Mutating a minibinder against a cupin domain protein

The target was a cupin domain-containing protein from Gammaproteobacteria, possibly a single domain of it: MPVKHIFSFDSLQNQAGQSVTAPAEVMLGGNPVTTDWPAFDSADGRVSIGIWESEEYHKIKQHPNEMEYCYILEGTVRISDKEGNSQEFSQGQAFIVQPGFDGVWESLGKVRKHYIICQCN

The starting binder was a helical design of 75 residues: MSEEARERQRSEVYREFMEAAREVREAAQRGDDSILRSPRVRRAFANFIEAYGLGPQEFRSAVDLVIFVKRVVYV

Predicted structure:
Amino acid sequence: MPVKHIFSFDSLQNQAGQSVTAPAEVMLGGNPVTTDWPAFDSADGRVSIGIWESEEYHKIKQHPNEMEYCYILEGTVRISDKEGNSQEFSQGQAFIVQPGFDGVWESLGKVRKHYIICQCN
Amino acid sequence: MSEEARERQRSEVYREFMEAAREVREAAQRGDDSILRSPRVRRAFANFIEAYGLGPQEFRSAVDLVIFVKRVVYV
Repeated sequence: MPVKHIFSFDSLQNQAGQSVTAPAEVMLGGNPVTTDWPAFDSADGRVSIGIWESEEYHKIKQHPNEMEYCYILEGTVRISDKEGNSQEFSQGQAFIVQPGFDGVWESLGKVRKHYIICQCN
Repeated sequence: MSEEARERQRSEVYREFMEAAREVREAAQRGDDSILRSPRVRRAFANFIEAYGLGPQEFRSAVDLVIFVKRVVYV
């Protein structure tokens, strides 16, 4: 019996998800088609939570006003900035994309993440 | 239509969508759902949705537009 005001990600299991195609203008390589499983959207639209999955996927990632918390459920992501710095995150690791980030997201093969994305202004 | 013309058209669709997305975010912050009736915003979102094969969308508020942009562009 579900607990009042608790949403389990298990309720998303075996759902097909929603196909999302990244715009060509931001694609740097790989398959632009990704899958999104929305879990929560706040009434004011500021907070969105879900599961996301991609195959090999390399894009320009720019967050002028958005914070994103990413927890990697499967695979490896490489995050790079315009100053030549990069860092990889794999299963069980988490990171935050802070407002002002301008760089590159690389899914190195299949990646699945939990995400929380928030409008910060 | 030539390959070059098609590529230029897609670039214009993306640019117009991102401009409209900024306006929508500002409208949502002030609770202004009249943005749904803006001919420019309606065309920009419709053209983007068609160009990227996203299927039918239903938007009932400025907030719905913000959520769409966030999930398609930023996630």

Binder helices 1 and 3 lay against the target's V20–E25 stretch, while helix 4 ran past the target's D41–R46 segment and placed the terminal valine against target W52, Y115 and I117. All structures and outcomes here were computed, and none was tested experimentally. Each variant was made from the best design so far, the reference. Mutations are always in the binder, and the residues they contact are the target's.

The first variant was F48L+R71V+V72M+Y74R. Binder F48 had rested on P23, V72 on V20 and Y74 on Q62, H63 and E66, while R71 formed salt bridges with D36 and D41. The set likely disfavored complex formation strongly. No reliable pose emerged, and the blame could not be divided.

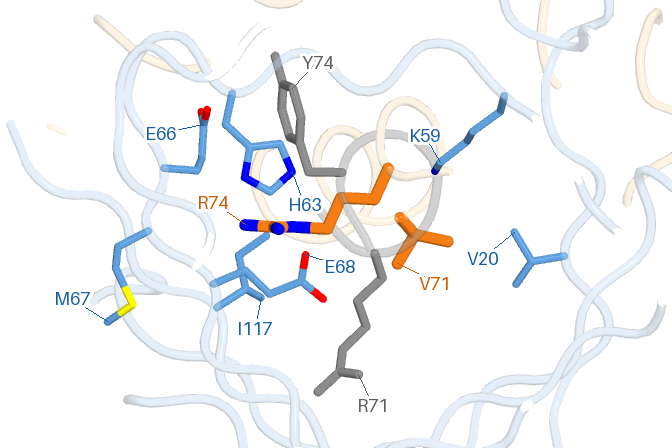
Y74R and R71V laid onto the earlier pose near target V20, H63 and E66, with old side chains gray, new ones orange and target residues blue. Dashes in these pictures mark polar contacts in a single prediction; the text follows the consensus of the predictions, so the two can differ.

In Y52L+V75Y, binder Y52 had covered T21–P23 and hydrogen-bonded to E25, and V75 had sat against W52, Y115 and I117. This binder was expected to bind far less avidly than the reference. Leucine lost the E25 bond. The new tyrosine reached D36 and bonded to Y115, but neighboring binder contacts shifted, perhaps because the ring crowded the pocket.

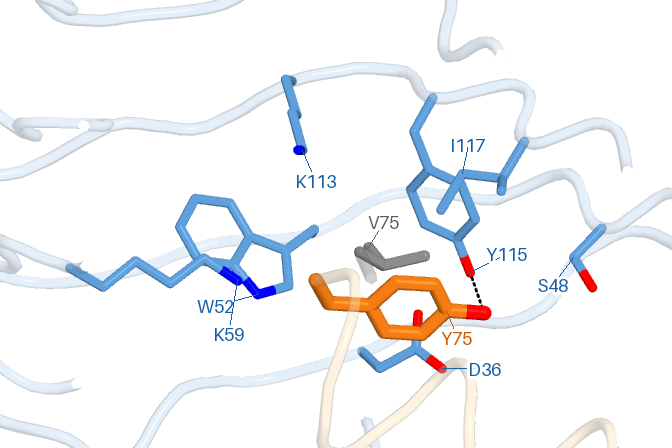
V75Y with target D36, W52, Y115 and I117.

S11T+V75P changed that valine again, along with a helix 1 serine whose backbone bonded to E25. The complex was predicted to be much less stable. Threonine kept its bond and proline kept the hydrophobic partners, but the terminal backbone bond moved from target K113 to K59. Proline's rigid ring may have suited the tail poorly.

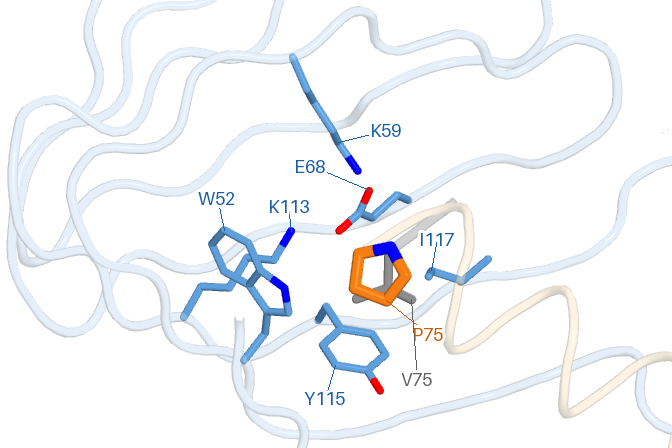
V75P with target W52, K59, K113 and Y115.

R25Q+L54M+I67E+V73A altered binder contacts from R25 to Q119 and N121, L54 to V20, and I67 to D41 and G45; V73 only grazed K59. Predicted binding went down steeply, leaving no trustworthy pose. A glutamate beside target D41 could have been repelled, although that mutation was not isolated.

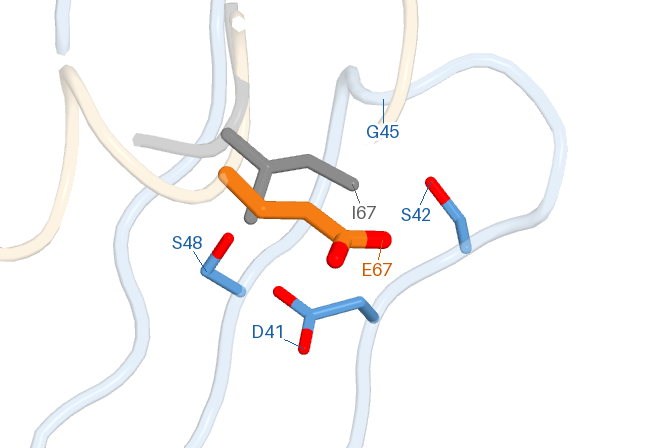
I67E with target D41, S42 and G45.

V63A+K70P+R71H+V73K fell entirely in helix 4, where V63 touched D44, K70 bonded to G45, R46 and S48, and R71 and V73 lay as before. It likely disfavored complex formation by a wide margin. The model could not place the binder with confidence, plausibly because proline disrupted the helix.

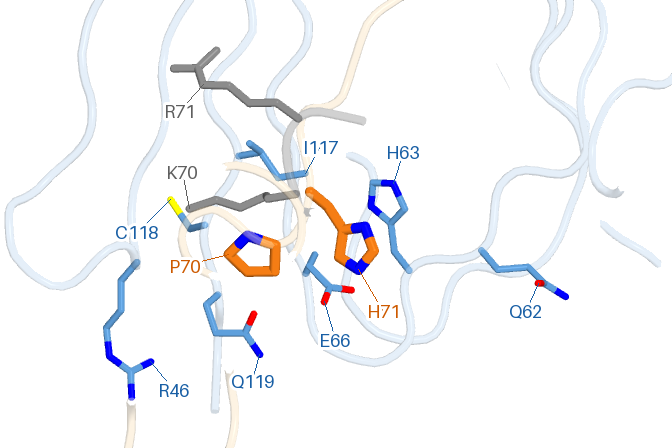
R71H and K70P laid onto the earlier pose near target R46, E66 and I117.

R10V+K70Q+Y74K+V75Q replaced an arginine at the fringe of E25, the same lysine, and the terminal pair on H63, E66 and the W52 pocket. The binder was predicted to bind less avidly than the reference. Its Q70 bonded to S48 and Q119, and K74 gained a salt bridge with E66. Placing polar Q75 among hydrophobic side chains may have outweighed these gains.

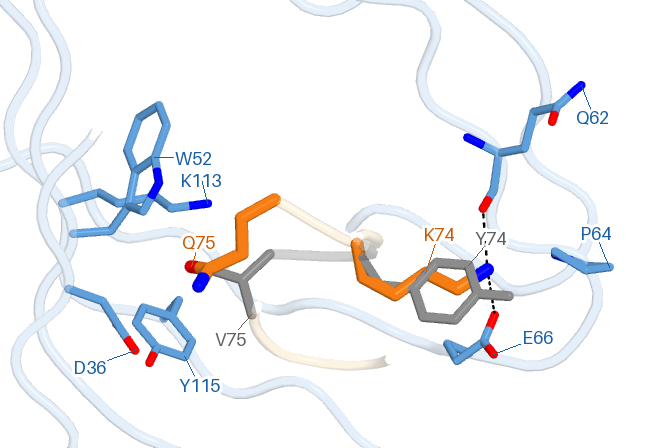
Y74K and V75Q with target W52, E66 and Y115.

R10K+F48W+V63I+Y74L changed the residues by E25, P23, D44 and H63, respectively. With these, the modelled complex was less stable. The first three kept their partners, while L74 lay on E66 and I117 and no longer packed against Q62 or H63. Losing the aromatic ring there was one possible cause.

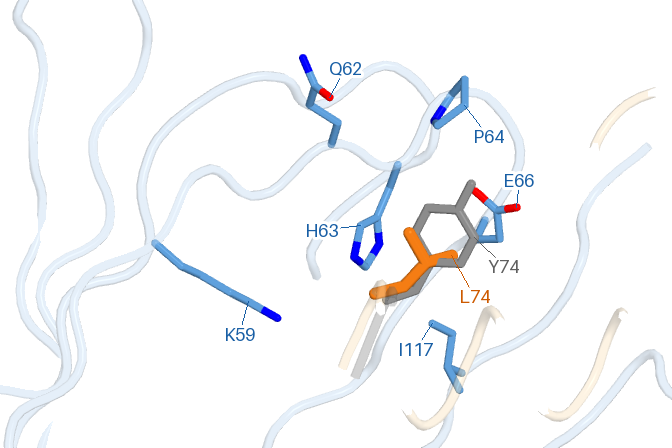
Y74L with target Q62, H63, E66 and I117.

Q29D+V63W+V72W+Y74W removed a glutamine bonded to the N121 backbone and put tryptophans at the positions touching D44, V20 and H63. Computed binding dropped sharply. No credible pose remained, perhaps because helix 4 had no room for so much bulk.

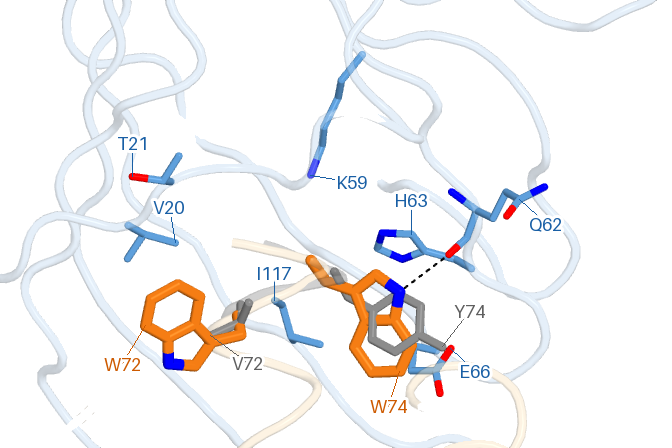
Y74W and V72W with target V20, H63 and E66.

R10H+Y52W replaced the peripheral arginine and the tyrosine spanning T21–P23 and E25. The pair likely disfavored complex formation. Histidine stayed marginal, and tryptophan lay on P23 and E25 but lost the hydrogen bond and the T21 and A22 packing, suggesting a poorer fit.

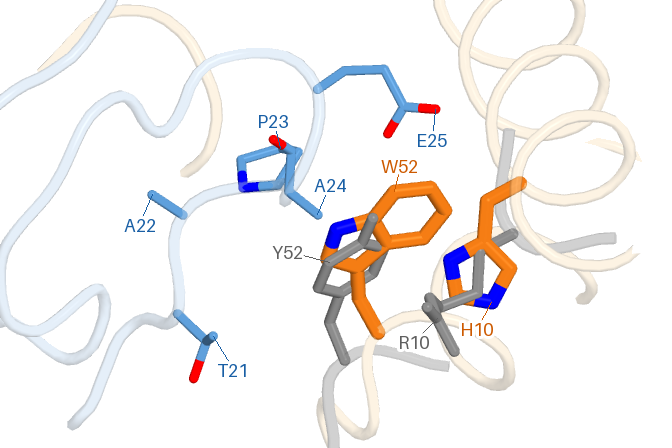
Y52W and R10H with target T21–E25.

Y14F+Y52F+K70R+R71G stripped the hydroxyls from both tyrosines near P23 and E25, and changed the basic pair facing S48, D36 and D41. This binder was expected to bind much less avidly than the reference. Its placement was unreliable. Glycine would both erase the arginine's contacts and loosen the helix, which may have contributed.

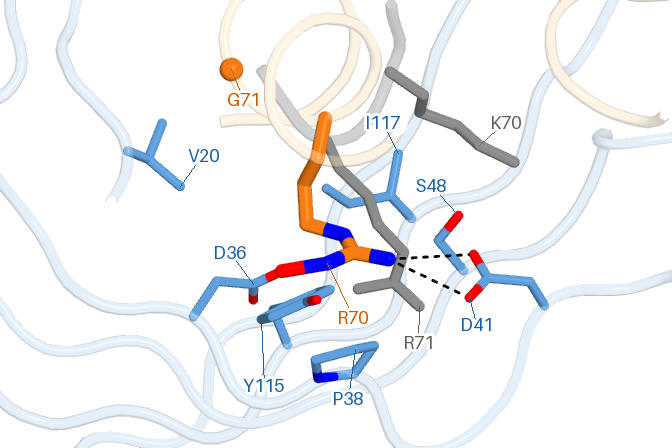
K70R and R71G with target D36, D41 and S48.

Q29A+S38N+Y52N+K70V replaced the side chains bonded to N121, E25 and the G45–S48 region, plus a loop serine with no steady contact. The predicted complex was more stable, and this became the reference. Binder A29 and N38 made no lasting contact, N52 only skimmed T21–A24, and V70 packed on I117, while R25 gained a salt bridge with E66. Smaller residues may have let the binder reseat, with valine suiting the nonpolar I117, but no single mutation could be credited.

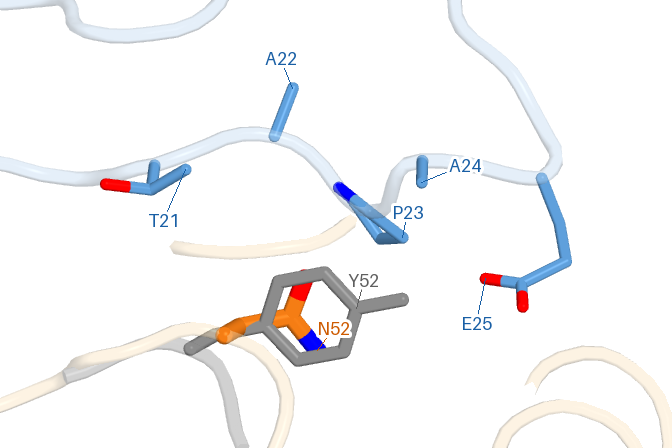
Y52N with target T21–E25.

In L54Y+V66S, the loop leucine had by now settled on T21, and the helix 4 valine brushed G45. Predicted binding went up, and both mutations were carried forward. Tyrosine kept the packing and added a hydrogen bond to the T21 backbone, while serine remained peripheral. Binder N52 also engaged P23 and A24, and A29 met R46. A side chain able to both pack and bond plausibly suited this target edge.

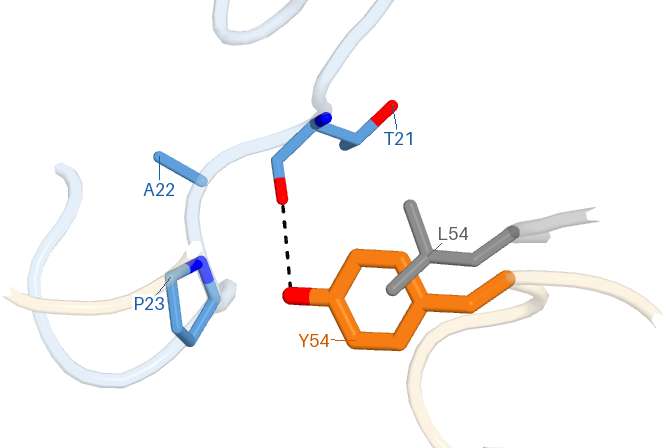
L54Y with target T21, A22 and P23.

R25L+E26S+R71T+V72S removed the arginines paired with E66 and D36, and their neighbors, which lightly touched Q119 and the V20–P23 stretch. The set likely disfavored complex formation heavily. The binder adopted a different pose in which none of the new residues held steady contact, so one or both arginines may have helped set its orientation.

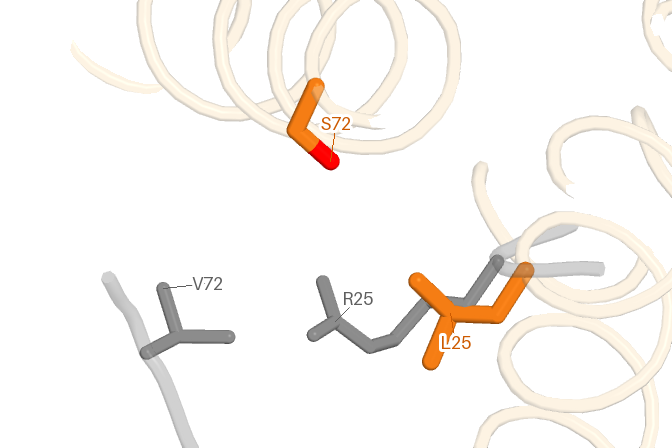
R25L and V72S, with the old binder laid onto the new pose and no target residue close enough to draw.

R25Y+A28Y changed the arginine on E66 and Q119 and an alanine just within reach of D44. The binder was predicted to bind far less avidly than the reference. The tyrosines bonded to the N121 and D44 backbones, but the E66 salt bridge went, as did the contacts of binder A29 and N52. Lost charge pairing or displacement by the rings could have been responsible.

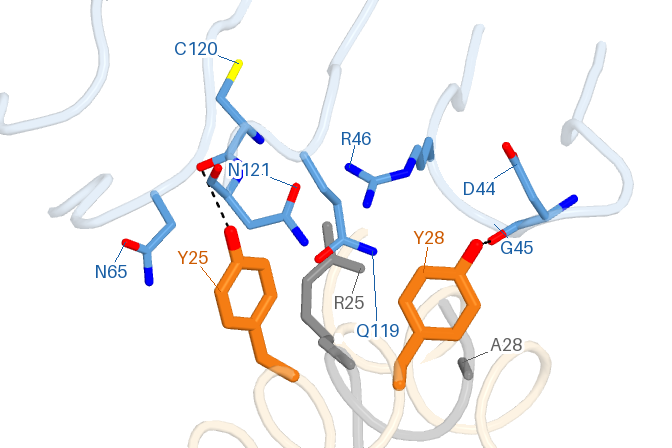
R25Y and A28Y with target D44, N65, Q119 and N121.

E7K+M18L+V63T+V73L combined two helix 1 positions lacking steady contact with the valines on A43–D44 and near K59. The modelled complex was more stable, and it became the reference. Binder T63 hydrogen-bonded to the A43 backbone and R10 formed a salt bridge with E25, although R71 lost its bridge to D36; the other new residues made little or no contact. Threonine offers valine's shape with a hydroxyl, which probably suited this polar loop, though it was not tested alone.

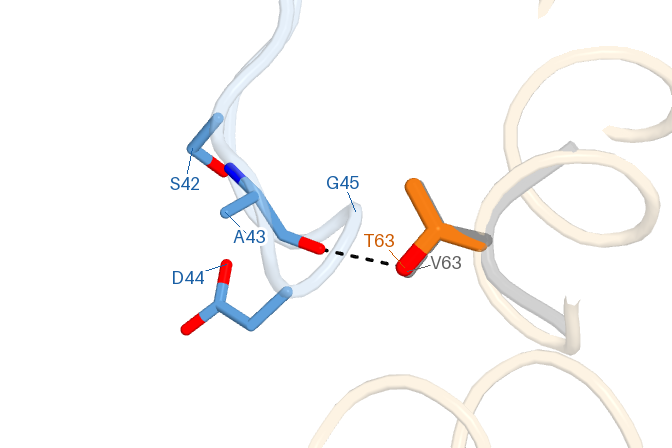
V63T with target S42–G45.

R22E+A51V changed two residues with no persistent target contact. Predicted binding stayed about where it was, and the reference was kept. Neither new side chain engaged the target, and the return of binder R71's salt bridge with D36 brought no evident benefit.

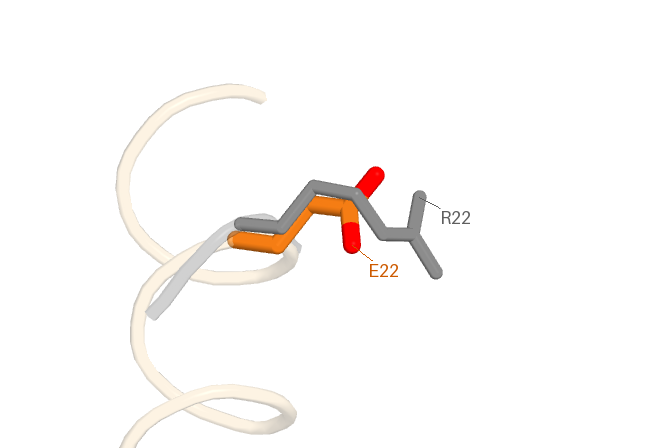
R22E, with no target residue close enough to draw.

A29Q+N52Y+Y54L+T63V restored starting residues at the positions touching R46, P23, T21 and A43. The reversion likely disfavored complex formation strongly. Bonds to N121 and E25 returned, but those to the T21 and A43 backbones vanished, along with binder R10's salt bridge. This supported the value of the four replaced residues as a group without separating them.

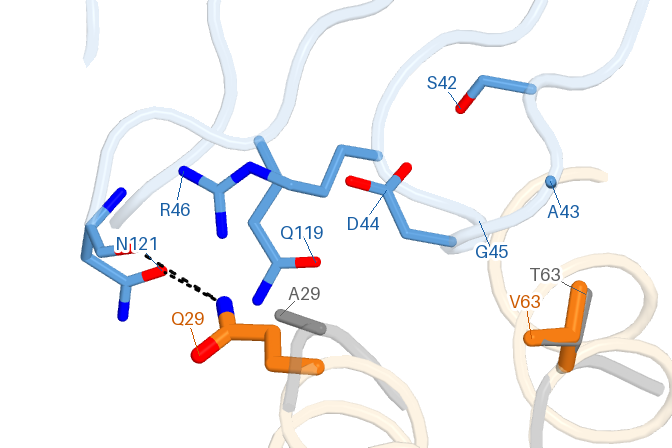
T63V and A29Q with target A43, D44, R46 and N121.

The best design therefore carried E7K+M18L+Q29A+S38N+Y52N+L54Y+V63T+V66S+K70V+V73L. It was predicted to bind far better than the start, with a confidently modelled interface: MSEEARKRQRSEVYREFLEAAREVREAAARGDDSILRNPRVRRAFANFIEANGYGPQEFRSATDLSIFVVRVLYV

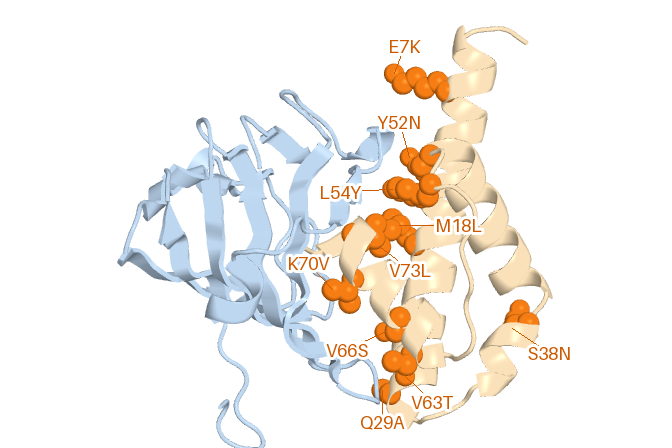
The final complex, with the target pale blue, the binder pale orange and side chains that differ from the start as orange spheres.

Since mutations always came in groups, the lessons for individual positions remained inferences. The predictions favored a compact hydrophobic binder V75 against target W52, Y115 and I117, with V70 also on I117 and Y74 over H63 and E66. Around target P23 they favored aromatic binder residues at 14 and 48 with a small asparagine at 52. They also favored hydroxyls that could reach the target backbone, from Y54 to T21 and T63 to A43, and arginines at binder 10 and 25 facing target E25 and E66. Every variant replacing binder R71 fared badly, although it ended up simply packing on V20. The predictions argued against proline, glycine or added bulk in helix 4, an acid facing target D41, and tyrosine, proline or glutamine at the binder's terminus.